Mutating a nanobody against a Rhodobacterales methyltransferase domain protein

The target is a methyltransferase small domain-containing protein from Rhodobacterales, or possibly one domain of it. The site is a strand and the turn after it, with a loop and a helix nearby. The binder is a 125-residue nanobody. All structures and effects on binding described here are computed, not measured, and may be mistaken.

Target sequence: MNTAIRTLPDPETLVLSDKIKVPEAVTKDPIIGQELTVSEEVSAESWLTSILRSQDVIEIGCDVGRRAAYLSQVARRIVCTDTEAKRRTFAEQTIAMNRVCNTVVVDDLKPEDLALGDVLLLNSRRPISQKHLDAISDRPTRMIVVLGPLSKELARDILSAGYEYCSEFSRGAVFCAEAA

Starting nanobody: QVQLVETGGGLVQAGGSLRLSCAASGRTIEDYVMAWFRQAPGTEREFVALIGIYGFTKYADSVKGRFVISRDNDKNMAYLQMNSLKSEDTAIYYCGAVEGGNFKELVYPSAYDYWGQGTQVTVSS

Numbering is sequential along each chain, with no antibody scheme. In the starting model, the nanobody's G101 and F103, in CDR3, form backbone hydrogen bonds with the target strand at E168 and C166. From CDR1 and CDR2, the nanobody's D31, V33, I53, Y54 and F56 meet the target's L150, Y165, E168 to S170, G172 and A173. Each mutant is compared with the baseline, the best design up to that point.

What does S110Y, in the nanobody's CDR3, do to the ranking?

Prediction: The mutant ranks level with the baseline and is not kept. Neither serine nor tyrosine makes a lasting contact with the target, so the added ring apparently has nothing to grip.

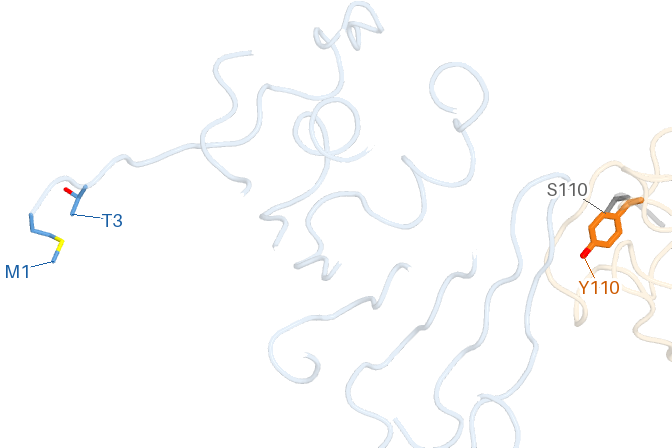
S110Y near target M1 and T3, with the old side chain in gray, the new one in orange and target residues in blue. Each close-up shows one of several predicted models, with close polar atoms joined by dashes; only those that persist from model to model count as bonds in the text.

How does G100Q, also in CDR3, fare?

Prediction: It ranks lower. The glycine only grazes target E168 and F169, yet with glutamine the model finds no reliable binding position. A side chain may not fit here, or the loop may need a backbone shape that glycine adopts easily.

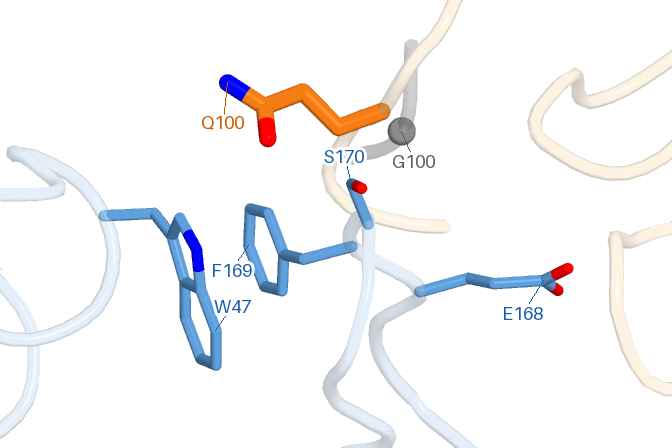
G100Q with target W47, E168, F169 and S170.

What follows from G52L in CDR2?

Prediction: A lower rank results. The glycine brushes target E168, and the leucine mutant cannot be placed with confidence. Leucine plausibly crowds that glutamate or shifts the neighboring nanobody residues I53 and Y54.

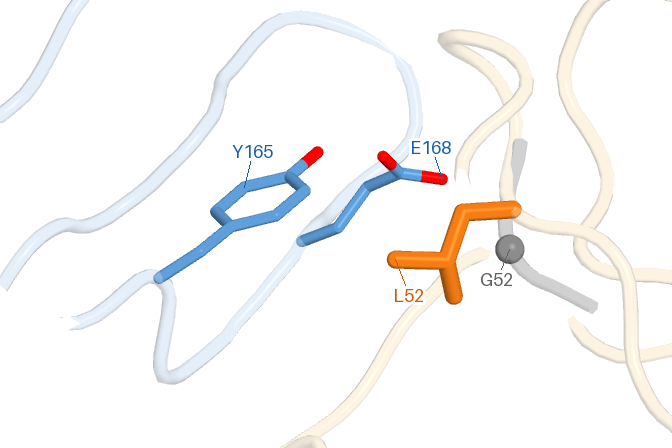
G52L with target Y165 and E168.

How does S110N compare with the baseline?

Prediction: The rank is essentially unchanged, and the serine stays. Asparagine, like serine and tyrosine, finds no steady partner on the target, suggesting that this position lies outside the working interface.

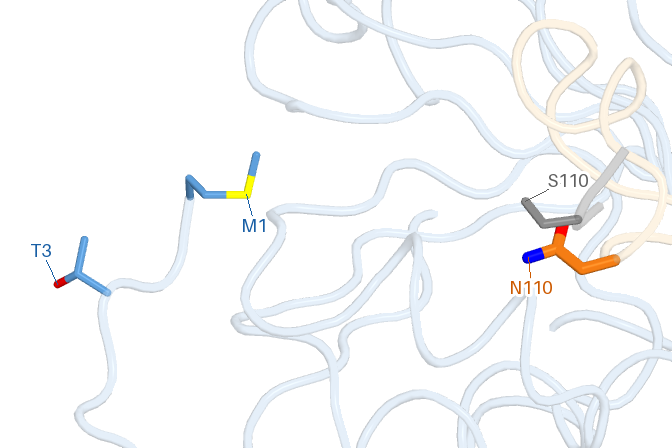
S110N with target M1 and T3.

What is the effect of F103W in CDR3?

Prediction: This mutant ranks higher and becomes the baseline. Phenylalanine lies along target Y165, C166, S167 and E168. Tryptophan loses the S167 contact but keeps the others, including the backbone hydrogen bond to C166. Elsewhere, nanobody Y54 gains a hydrogen bond to the backbone of target F169, and nanobody K104 forms a salt bridge with target E164. The broader ring may seat CDR3 better against the strand, allowing these neighboring interactions to form.

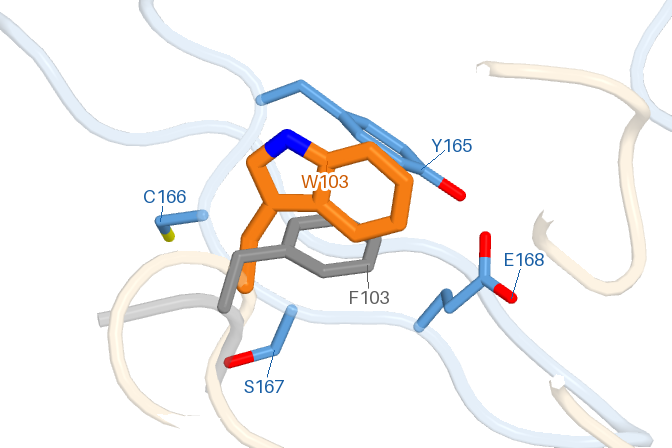
F103W with target Y165, C166, S167 and E168.

What happens with W103R at the same position?

Prediction: The mutant ranks far lower. Tryptophan's contacts with target Y165, C166 and E168 give way to an uncertain placement. Arginine might seem suited to the acidic residues nearby, but a flexible, charged chain is probably a poor substitute for the flat, nonpolar face that phenylalanine and tryptophan share.

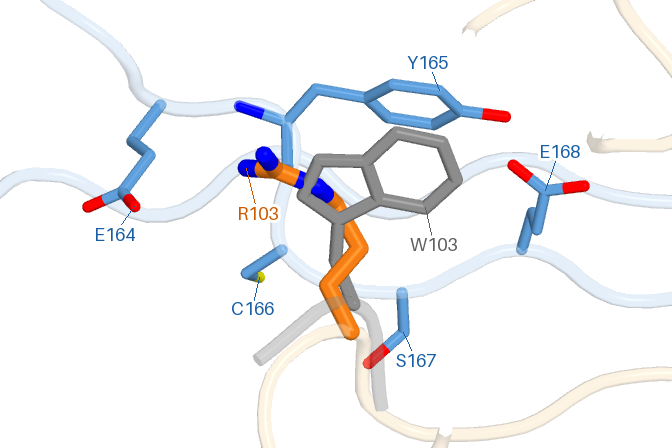
W103R with target E164 through E168.

Where does G100W rank?

Prediction: It ranks far below the baseline. The glycine's light touch on target E168 and F169 is replaced by no dependable arrangement. As with glutamine, lack of room is a likely cause, especially since the next nanobody residue, G101, pairs its backbone with the target strand.

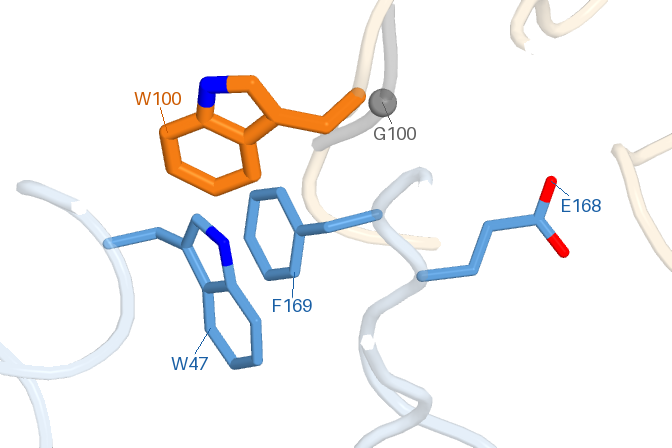
G100W laid onto the earlier design's pose, with target W47, E168 and F169.

How does V33W, in CDR1, turn out?

Prediction: The mutant ranks much lower. Valine rests against target E168, whereas tryptophan leaves the complex without a trustworthy model. Several nanobody residues converge on this glutamate, so there may be space only for a compact side chain.

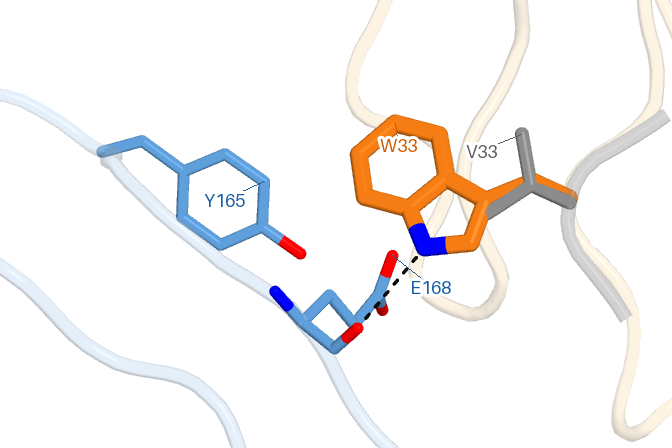
V33W with target Y165 and E168.

What does G52K+N102W+K104Y, spanning CDR2 and CDR3, do?

Prediction: The combination ranks far lower. In the baseline, G52 skims target E168, N102 skims C166 and S167, and K104 pairs with E164. The mutant has no reliable placement. It adds bulk at two positions and removes the charge needed for the salt bridge, but these effects cannot be separated.

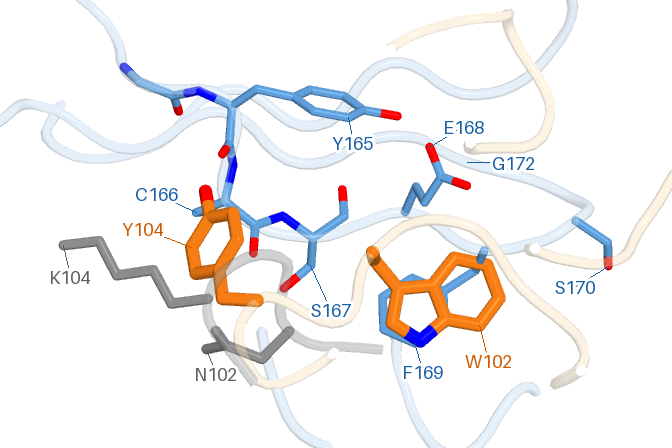
N102W and K104Y laid onto the earlier design's pose, with target E164 through S170 and G172.

How does Y54D, in CDR2, affect the design?

Prediction: It ranks much lower. Tyrosine nestles among target L150, E168, G172 and A173 and hydrogen bonds to the backbone of F169 and G172. With aspartate, the model cannot settle on a binding position. The short side chain probably fails to fill this space, and its negative charge may be repelled by E168.

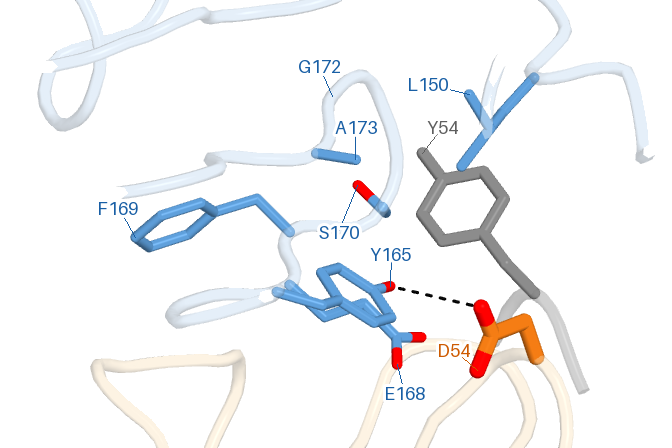
Y54D with target L150, Y165, E168, F169, S170, G172 and A173.

What comes of D31S+Y54W+E99I, one mutation in each CDR?

Prediction: This mutant ranks far lower. Beforehand, D31 leans on target S170, Y54 sits between L150 and the turn, and E99 lightly touches E168, F169 and S170. Afterward, the placement is uncertain. Tryptophan is bulkier than tyrosine and lacks its hydroxyl, which could matter, but no single mutation can be blamed.

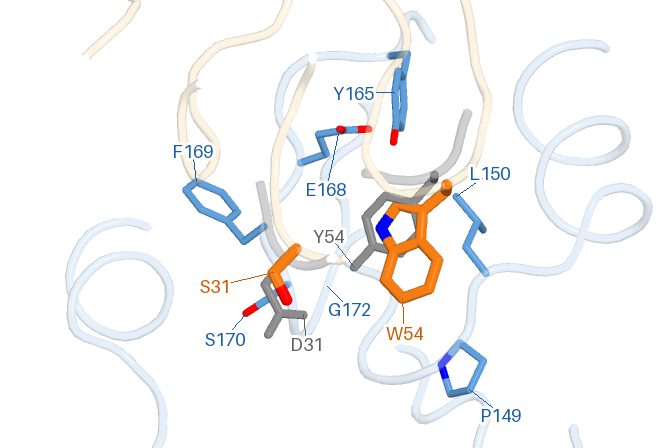
Y54W and D31S with target P149, L150, Y165, E168, F169, S170 and G172.

What is the outcome of F56S in CDR2?

Prediction: The design ranks far lower. In this baseline, phenylalanine covers target L150, L159 and Y165, a hydrophobic patch well suited to an aromatic ring. The serine mutant yields no convincing complex, likely because a small polar side chain leaves that patch uncovered.

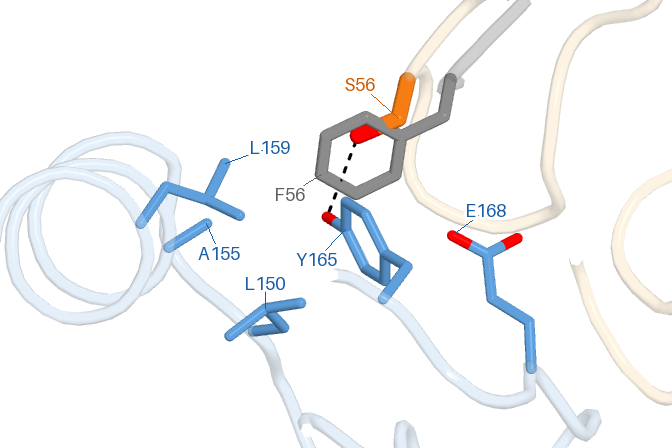
F56S with target L150, A155, L159, Y165 and E168.

How does G100Y fare?

Prediction: It ranks much lower than the baseline. Where glycine just reaches target E168 and F169, tyrosine gives no reliable arrangement. Glutamine, tryptophan and tyrosine all lose ground, which points to a need for glycine's small size or flexibility.

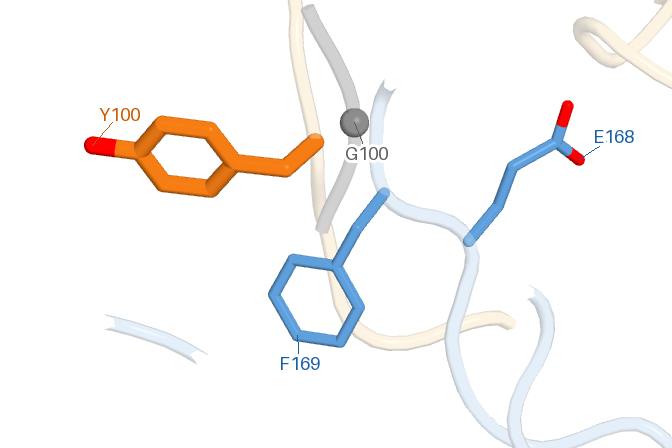
G100Y with target E168 and F169.

What does L106F, in CDR3, change?

Prediction: The mutant ranks higher and is carried forward alongside F103W. Leucine has no steady contact with the target, while phenylalanine reaches E168. The ring presumably rests against the glutamate's carbon chain and extends the interface from a previously idle position.

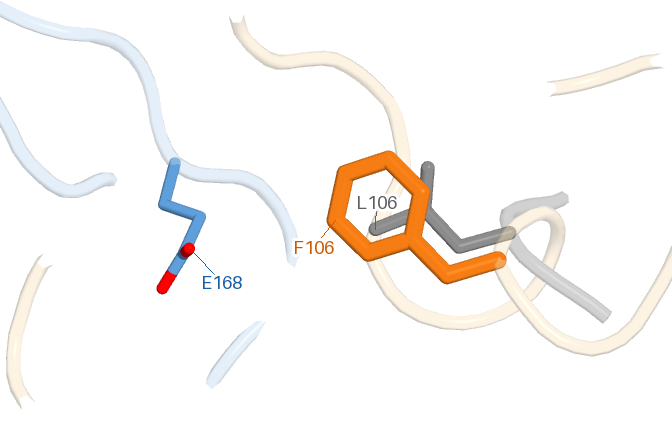
L106F with target E168.

Where does Y54R rank?

Prediction: It ranks far lower. Arginine keeps tyrosine's contacts with target L150, G172 and A173 and its hydrogen bonds to the backbone of F169 and G172. It even adds one to the backbone of S170, but it loses the close fit against E168. The contacts explain so large a drop only in part. Together with the aspartate result, this suggests that tyrosine's rigid ring matters and that hydrogen bonds cannot replace it.

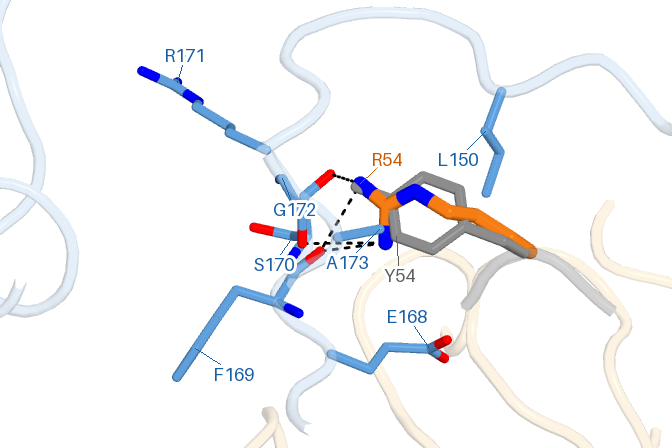
Y54R with target L150 and E168 through A173.

What is the effect of N102D in CDR3?

Prediction: The two designs rank about equally, so the baseline stands. Aspartate has nearly the shape of asparagine and likewise only brushes target C166 and S167. Nanobody F56 regains a contact with target L159, which comes and goes between models, without a clear benefit.

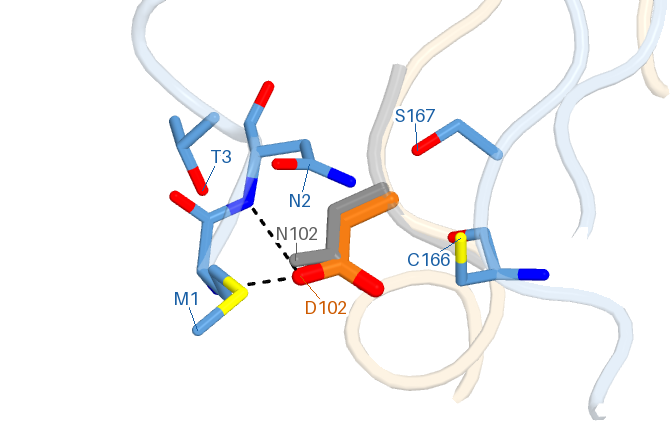
N102D with target M1, N2, T3, C166 and S167.

How does D31S+N102D+A111R, in CDR1 and CDR3, compare?

Prediction: It ranks higher, and all three mutations join the baseline. Serine keeps the contact that D31 makes with target S170. D102 now hydrogen bonds to target S167, which asparagine only grazes, and nanobody F56 again reaches target L159. Neither alanine nor arginine at 111 contacts the target steadily. The new hydrogen bond may help, but N102D alone leaves the rank unchanged, so the gain can be credited only to the combination.

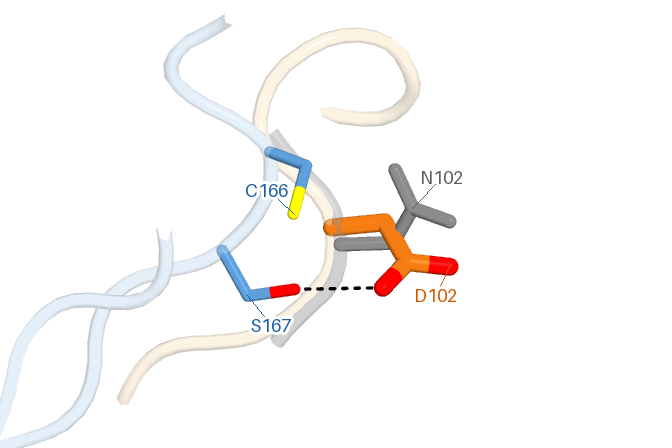
N102D with target C166 and S167.

What happens with G52N+I53Y+E99L, in CDR2 and CDR3?

Prediction: The mutant ranks much lower and is set aside. In the baseline, I53 lies against target E168 and F169 and hydrogen bonds to E168 through its backbone, while G52 grazes E168 and E99 grazes F169 and S170. The mutant cannot be positioned with confidence. Crowding around E168 is plausible, since leucine and lysine at 52 also appear only in lower-ranked designs, but the individual contributions are unknown.

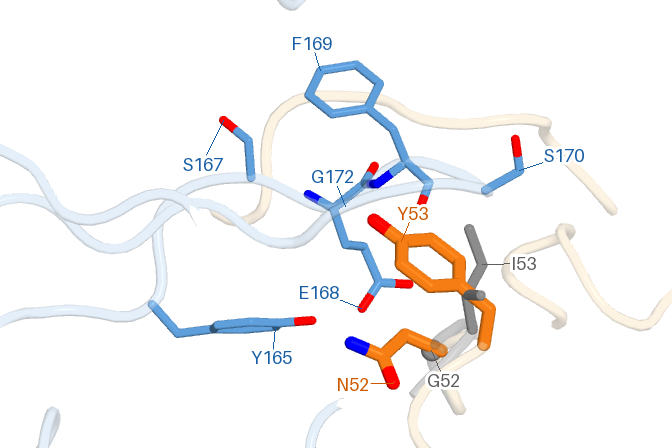
I53Y and G52N laid onto the earlier design's pose, with target Y165, S167, E168, F169, S170 and G172.

The best design overall is D31S+N102D+F103W+L106F+A111R. It ranks far higher than the starting nanobody, and its predicted interface is moderately confident.

Final nanobody: QVQLVETGGGLVQAGGSLRLSCAASGRTIESYVMAWFRQAPGTEREFVALIGIYGFTKYADSVKGRFVISRDNDKNMAYLQMNSLKSEDTAIYYCGAVEGGDWKEFVYPSRYDYWGQGTQVTVSS

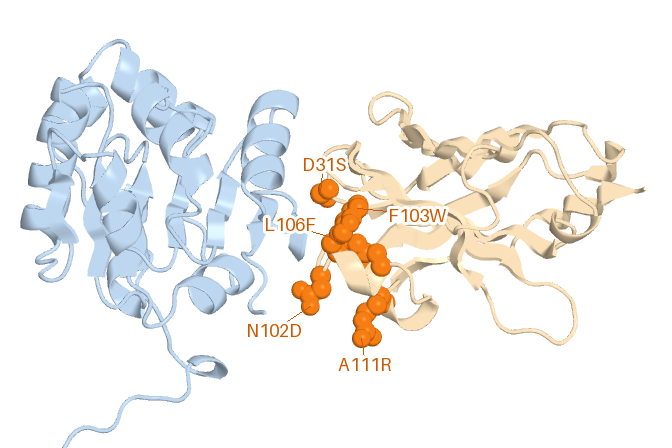
The whole final complex, with the target in pale blue, the nanobody in pale orange and side chains that differ from the start as orange spheres.

For this target, the predictions favor a binder that pairs its backbone with the strand at C166 and E168, as nanobody W103 and G101 do, and surrounds that pairing with aromatic side chains. Position 103 does best with tryptophan against target Y165. Position 54 favors tyrosine, which fits beside target L150 and hydrogen bonds to the backbone of the turn. Position 56 favors phenylalanine over the hydrophobic patch of target L150, L159 and Y165. Target E168 is the hub, enclosed by compact V33 and I53 and the rings at 54, 103 and 106, where phenylalanine outranks leucine.

At the edges, the models accommodate serine at 31 and aspartate at 102, favored together with arginine at 111, while position 110 is indifferent to the substitutions tried. The predictions argue against replacing the glycines at 52 and 100 with large residues, putting a bulky ring at 33, or trading the rings at 54, 56 and 103 for charged or small polar side chains.